Substitutions in a minibinder against a sigma D regulator

A phenylalanine next to a histidine marks this helical site on the sigma D regulator from Larsenimonas, with acidic residues to either side. An 85-residue minibinder meets it mainly through its first helix. Every structure here is modelled, and each gain, loss or lack of change is a computed estimate, not a measurement.

Target sequence: MLTQVARAQACWGGVHSLIDRWLGQRLSLLESFDALQSLGDSDLEHIDRVALDRFGEELTDYVSLGHFELYPKLYEECQLFGDQDGLDAGHQLLANLDPSTQLVLDFNDAYANEAAFNANQRQLPGWLARLERGLQERFELEDALIARLHAVHTQTPQDASSTP

Starting binder: SLTEEEEEAVKRFNKLLLIAKMRAKREANAGDIKKAVELYSEGLKAAQEIAPESQKPLLEKQLKALEELKSHDPKMEEVVKAVRN

A model of the two together, with the target as the first chain:
């Protein structure tokens, strides 16, 4: 009993730090997106290629951090608590992330180099509108994933109030 | 603890793995299992060029498994096993 709590607390500390880093990347991504969205609305001839490339890189970095670092740690934590219903719900939420992952990669392909940029320049406002909706849906799914796999377990005696 | 350089190298490697996996998954979902295997193999080879030393043996094993699948007209369940490893 106490050993299980100690193991959960050790996993918890690593997950907490990772969530903070991941949220920081989400904020940076949103700042870059806002900058591009302003340009895509009014001035296609003057689109800043450097800003577009940085946004694309931040976008794939964000998705990769989730897939390879955050989500596996959330699963490990949930397993340590023995919450099988949580694991089952998590699998469904993860599957629902696939469409936005594909959208991110398709956007990156559409603007991968100067030739692709030139070929797709007029379509950028449409891409940004699709990304806005796709990212909003993704953030909601990710928040639900954290809530189900992680936050429900924060009510242990260490970091949460003693009562729910 | 990892240095900033090591962290960036792992990030770049993971990005290539994600791209390879998702491109293969799209083709497999569309029913083109042979193309899925080809794309995953190509993506893993690209990732191998920048792989951390600790990951290189695993990538070699995965590439060998994918090469075997190419020679046998792979089925969906065989591709899922290869991608899972």
């Amino acid at each position: 009993m106490l050993t299980q709590v100690a193991r959960a607390q050790a996993c918890w500390g690593g997950v907490h730090s990772l969530i903070d880093r991941w949220l920081g990347q989400r904020l940076s991504l949103l700042e870059s997106f806002d900058a591009l969205q302003s340009l895509g609305d009014s001035d296609l001839e003057h689109i800043d290629r450097v800003a577009l490339d940085r946004f694309g890189e931040e976008l794939t970095d964000y998705v990769s951090l989730g897939h390879f670092e955050l989500y596996p740690k959330l699963y490990e934590e949930c397993q340590l608590f023995g919450d099988q219903d949580g694991l089952d719900a998590g699998h469904q939420l993860l599957a629902n992330l696939d469409p936005s992952t594909q959208l991110v990669l398709d956007f990156n392909d559409a603007y991968a180099n100067e030739a692709a940029f030139n070929a797709n320049q007029r379509q950028l406002p449409g891409w940004l509108a699709r990304l806005e909706r796709g990212l909003q849906e993704r953030f909601e799914l990710e928040d639900a994933l954290i809530a189900r796999l992680h936050a429900v377990h924060t009510q242990t005696p260490q970091d949460a109030s003693s009562t729910p | 603890s990892l240095t900033e350089e090591e962290e960036e190298a792992v990030k770049r490697f993971n990005k290539l793995l994600l791209i390879a996996k998702m491109r293969a998954k799209r083709e497999a979902n569309a029913g083109d299992i042979k193309k899925a295997v080809e794309l995953y193999s190509e993506g893993l080879k690209a990732a191998q060029e920048i792989a951390p030393e600790s990951q290189k043996p695993l990538l070699e094993k995965q590439l060998k498994a994918l090469e075997e699948l190419k020679s046998h007209d792979p089925k969906m369940e065989e591709v899922v096993k290869a991608v899972r490893n």

All substitutions are in the binder and lie in helix 1 unless noted. Each variant is built on and compared with the baseline, the best design up to that point.

(1) N14M and L18H replace an asparagine resting on target F68 and a leucine packed among target V63, S64, H67, F68 and T101. Predicted affinity is much lower. No reliable pose emerges; a polar ring may be poorly suited to the largely nonpolar surface around position 18, though N14M could contribute.

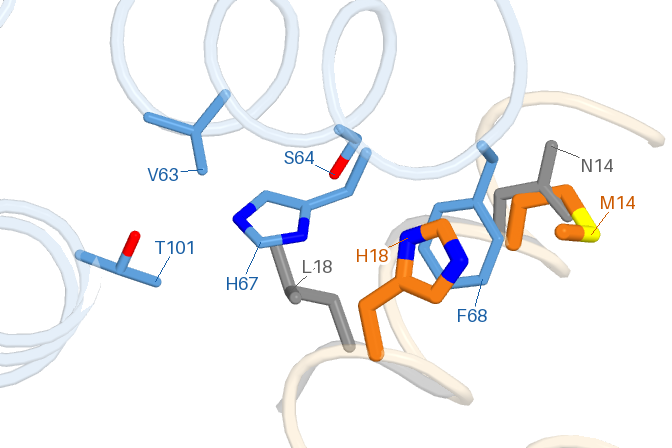
L18H and N14M overlaid on the baseline pose near target V63, H67 and F68, with old side chains gray, new ones orange and target residues blue. Throughout, dashed lines are the polar contacts of just the one model drawn; the description keeps to bonds found in a majority of the models.

(2) L18Y changes the same leucine, while R26Q removes an arginine that hydrogen-bonds to target Q102 and pairs with target D106. The calculation disfavors the variant. Its placement is uncertain, but tyrosine may be too bulky, and glutamine cannot form the salt bridge.

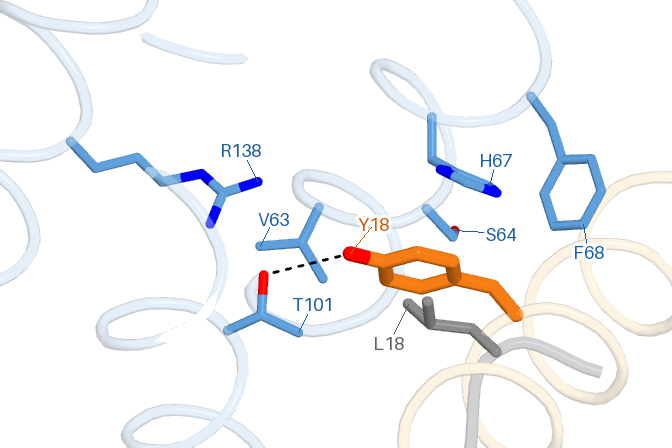
L18Y beside target V63, H67, F68 and T101.

(3) L18A is combined with I19T, at an isoleucine that only grazes target L105. A large predicted loss follows. The complex is not confidently modelled, and both smaller side chains probably bury less nonpolar surface.

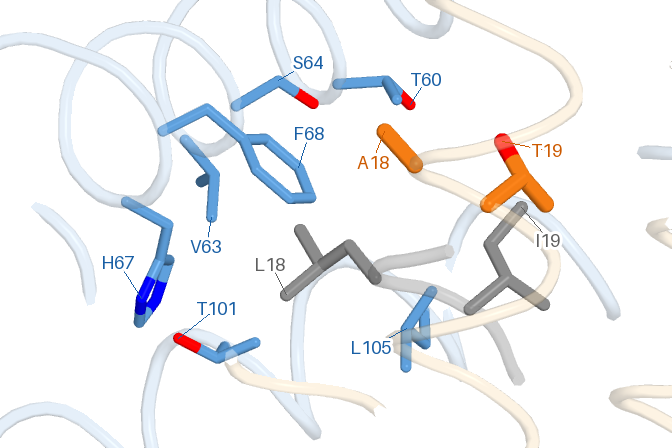
L18A and I19T with target V63, F68 and L105.

(4) K25H and R26H replace the partners of target D98 and D106, respectively. The pair is expected to reduce affinity sharply. No dependable pose results; histidine, short and mostly neutral, is unlikely to sustain either salt bridge.

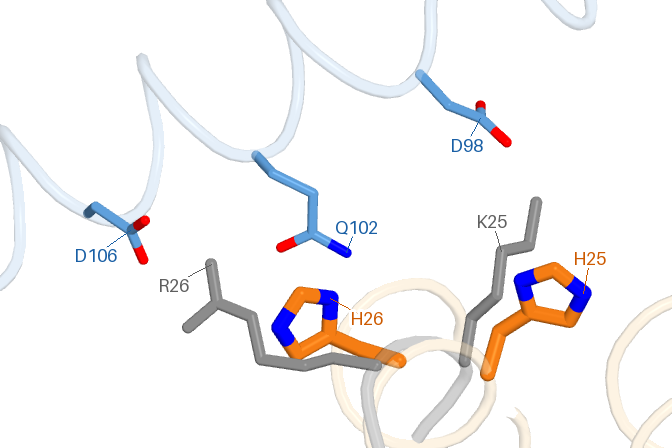
K25H and R26H overlaid on the baseline pose near target D98, Q102 and D106.

(5) L18F and I19M alter the closely packed leucine and its neighbor at the edge of target L105. Predicted affinity falls. The binding mode is unresolved, but since both residues stay hydrophobic, shape may matter here as well as polarity.

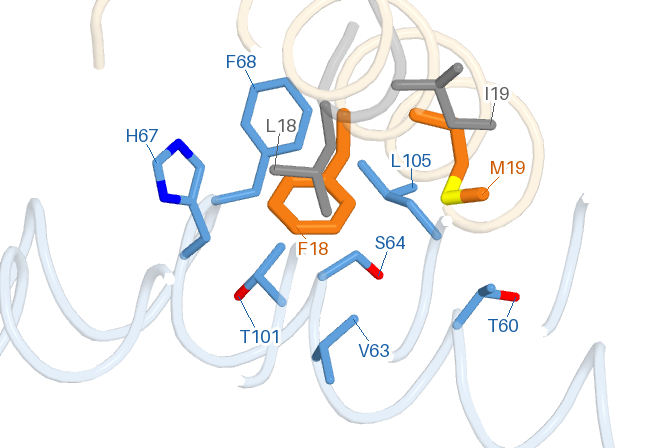
L18F and I19M with target H67, F68 and L105.

(6) K15G removes a lysine that lies against target T60 and pairs with target D61, and R26A removes the link to target Q102 and D106. The calculation strongly disfavors them. The pose is uncertain, plausibly because two salt bridges are forfeited and glycine can loosen a helix.

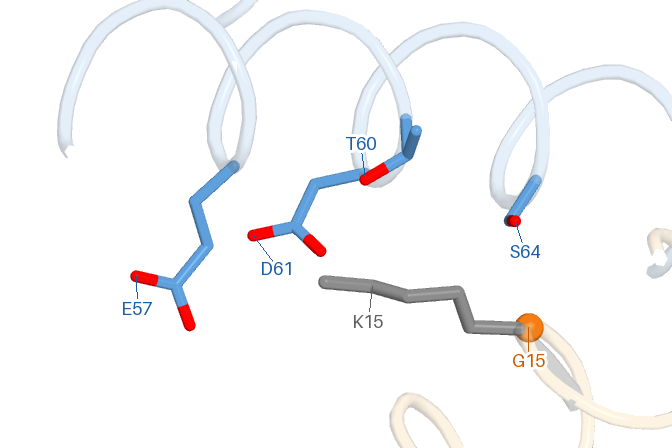
K15G overlaid on the baseline pose near target T60 and D61.

(7) N14S shortens a side chain touching target F68, and R26E reverses the charge facing target D106. The predicted loss is large. No confident arrangement is found, and repulsion between the glutamate and that aspartate is one likely cause.

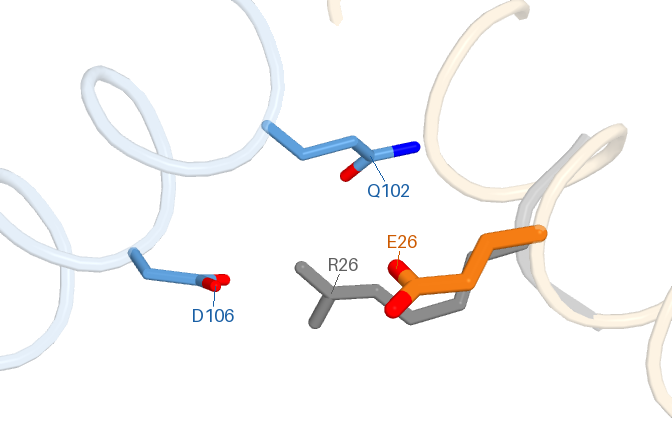
R26E overlaid on the baseline pose near target Q102 and D106.

(8) N14R again changes the asparagine on target F68, alongside K21E, at a lysine with no stable target contact. Predicted affinity is higher, and this variant becomes the baseline. R14 keeps the packing on F68 and adds a salt bridge to target E69, while E21 hydrogen-bonds to target H67. Binder K11 takes over the salt bridge to target D61 from binder K15, binder L18 reaches target L105, and binder R23 loses its pairing with target D109. Arginine's long stem and charged tip seem suited to a ring beside an acid, although either substitution could account for the gain.

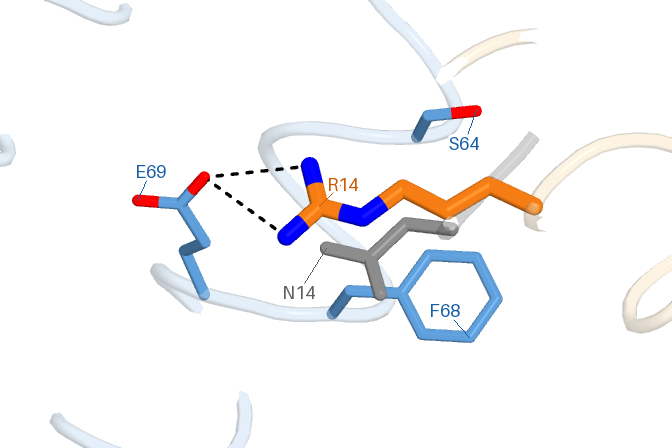
N14R beside target F68 and E69.

(9) E21H replaces the new partner of target H67, and M22R replaces a methionine packed on target D98, T101, Q102 and L105. The variant is expected to reduce affinity greatly. Yet H21 still hydrogen-bonds to H67, and R22 pairs with D98 and hydrogen-bonds to Q102. These contacts do not explain the loss, though binder R14 now sits near the like-charged target R21.

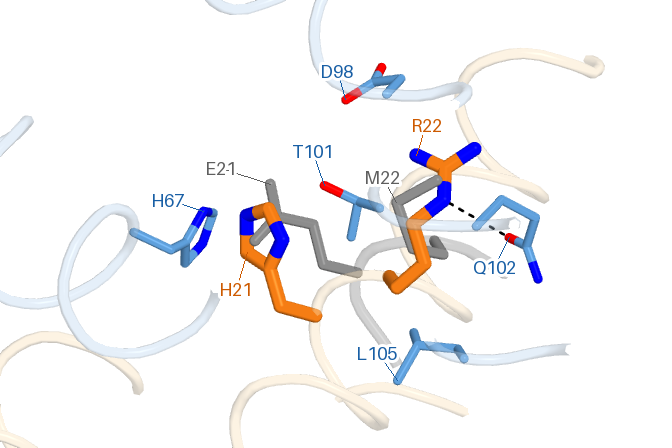
M22R and E21H with target H67, D98 and Q102.

(10) M22L changes the same methionine, and R26K changes the arginine hydrogen-bonded to target Q102. Though both are conservative, predicted affinity drops steeply. The pose is unreliable; branched leucine may fit poorly, or lysine may fail to reproduce arginine's hydrogen bonding.

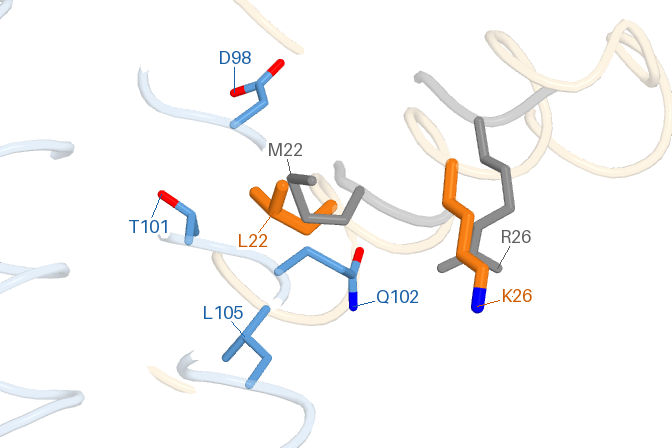
M22L and R26K with target D98, Q102 and L105.

(11) M22L returns with E21S, which shortens the side chain bonded to target H67. The result is another large predicted loss, without a trustworthy pose. The shared leucine is a suspect, but serine may also fall short of H67.

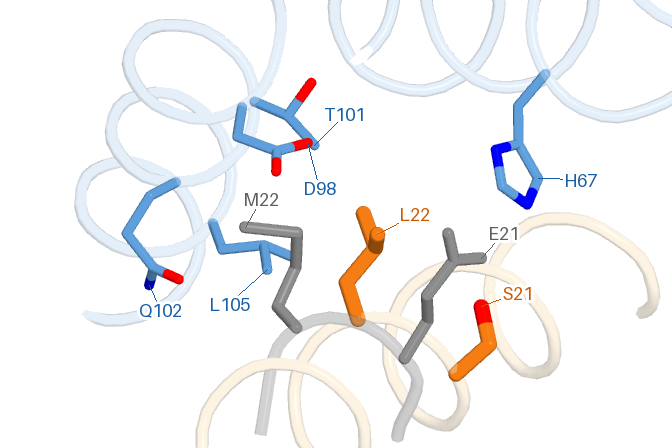
M22L and E21S with target H67, T101 and L105.

(12) K11L replaces the lysine paired with target D61, and L17N a leucine lying on target F68. The calculation disfavors this combination. Both new residues still touch the same partners, but the salt bridge is gone, and a polar amide is probably a poorer cover for the aromatic ring.

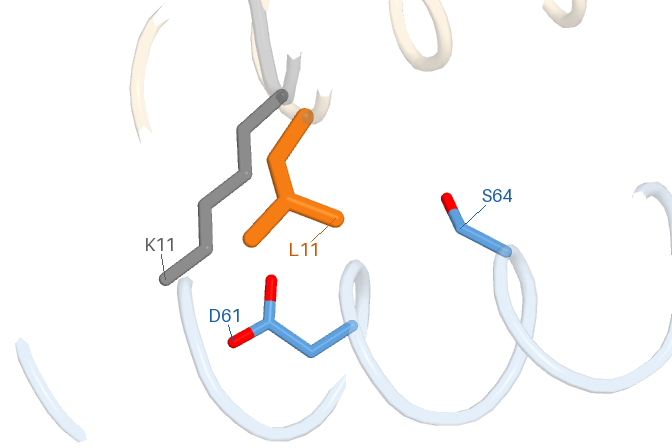
K11L near target D61 and S64.

(13) K25D reverses the charge paired with target D98, while R84Y, in helix 4, changes an arginine that just brushes target H91 and L94. Predicted affinity is far lower. With no firm pose to inspect, repulsion from D98 is the simplest inference.

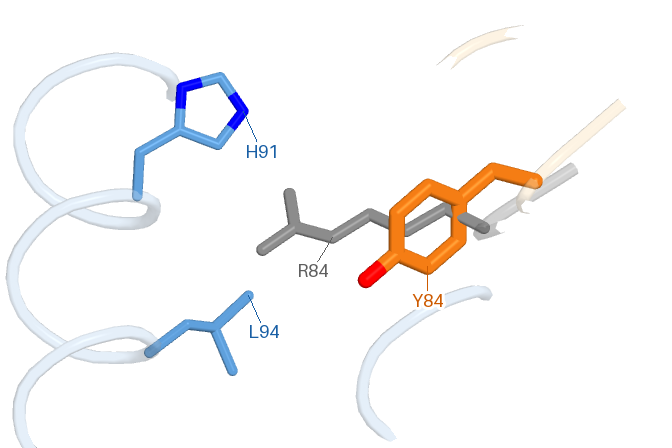
R84Y near target H91 and L94.

(14) M22G strips the side chain packed on target D98, T101, Q102 and L105, and K64E changes a helix 3 lysine with no lasting target contact. The calculation strongly favors the variant, which becomes the baseline. G22 makes a backbone hydrogen bond to Q102, while E64 still makes no steady contact. Binder K15 gains a hydrogen bond to target N108, and binder L18 and E21 add packing on target V63 and H67, respectively. Removing the side chain may let the helix settle more snugly, but an indirect effect of K64E cannot be excluded.

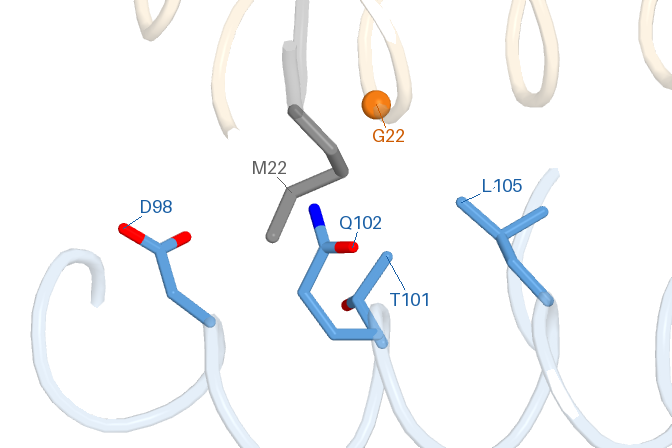
M22G facing target D98, T101, Q102 and L105.

(15) I19K replaces the isoleucine skimming target L105 and N108, and S54D changes a helix 3 serine with no steady target contact. A predicted loss results. K19 pairs with target D109, and binder K15 trades its hydrogen bond to N108 for a salt bridge to target D61. However, binder E21 no longer packs on target H67, nor binder L58 on target F68, so the added charge pairs may not repay the lost packing.

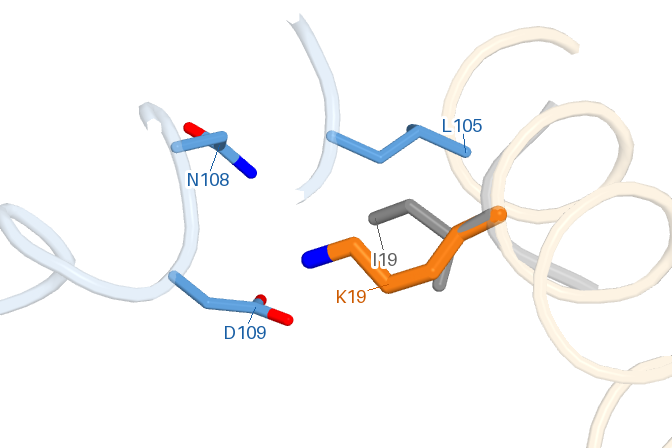
I19K near target L105, N108 and D109.

(16) R14L removes the arginine that touches target F68 and E69 and lies near target R21, while G22D replaces the glycine bonded to target Q102. Together they are expected to reduce affinity severely. The pose is indeterminate; leucine cannot pair with E69, and aspartate may crowd the interface while repelling target D98.

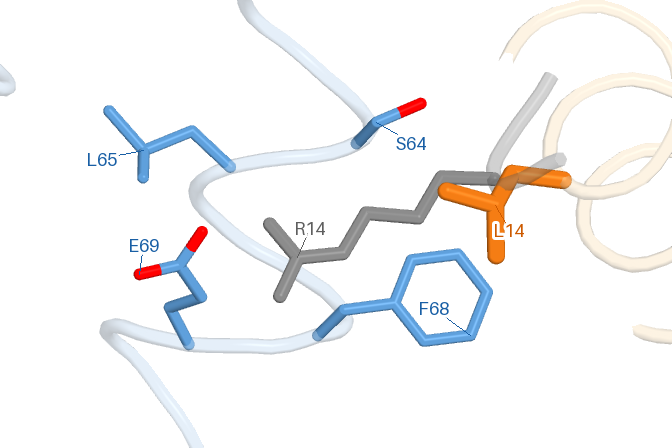
R14L near target F68 and E69.

The best design overall is variant 14, carrying N14R, K21E, M22G and K64E. Its interface is confidently modelled, and its predicted affinity is much higher than that of the starting binder.

Final binder: SLTEEEEEAVKRFRKLLLIAEGRAKREANAGDIKKAVELYSEGLKAAQEIAPESQKPLLEKQLEALEELKSHDPKMEEVVKAVRN

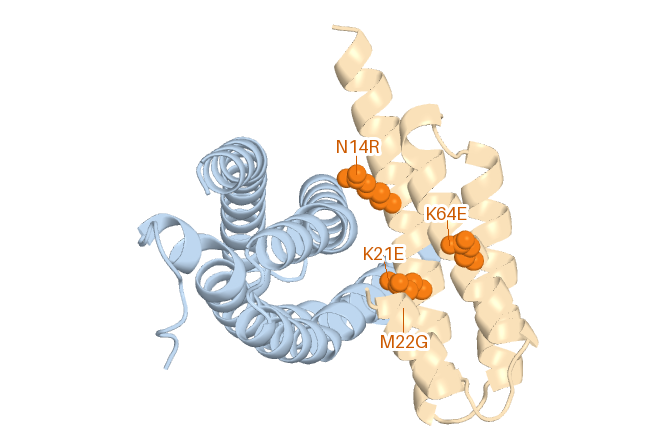
The final complex, with the target pale blue, the binder pale orange and side chains that differ from the start as orange spheres.

The predictions favor a binder that covers target F68 with R14, L17, L18 and, from helix 3, L58. Leucine at 18 also reaches target V63, H67 and L105, and every variant with a smaller or aromatic residue there is disfavored. The best design uses arginine at 14 for target E69, glutamate at 21 for target H67, and glycine at 22 against target Q102. Around this core, binder K11, R23, K25 and R26 pair with target D61, D109, D98 and D106, respectively, while binder K15 hydrogen-bonds to target N108. The calculations argue against acids at 25 or 26, any tested replacement of R26, leucine or charged residues at 22, and salt bridges bought at the expense of packing. Because substitutions always come in pairs, each single-position preference remains an inference.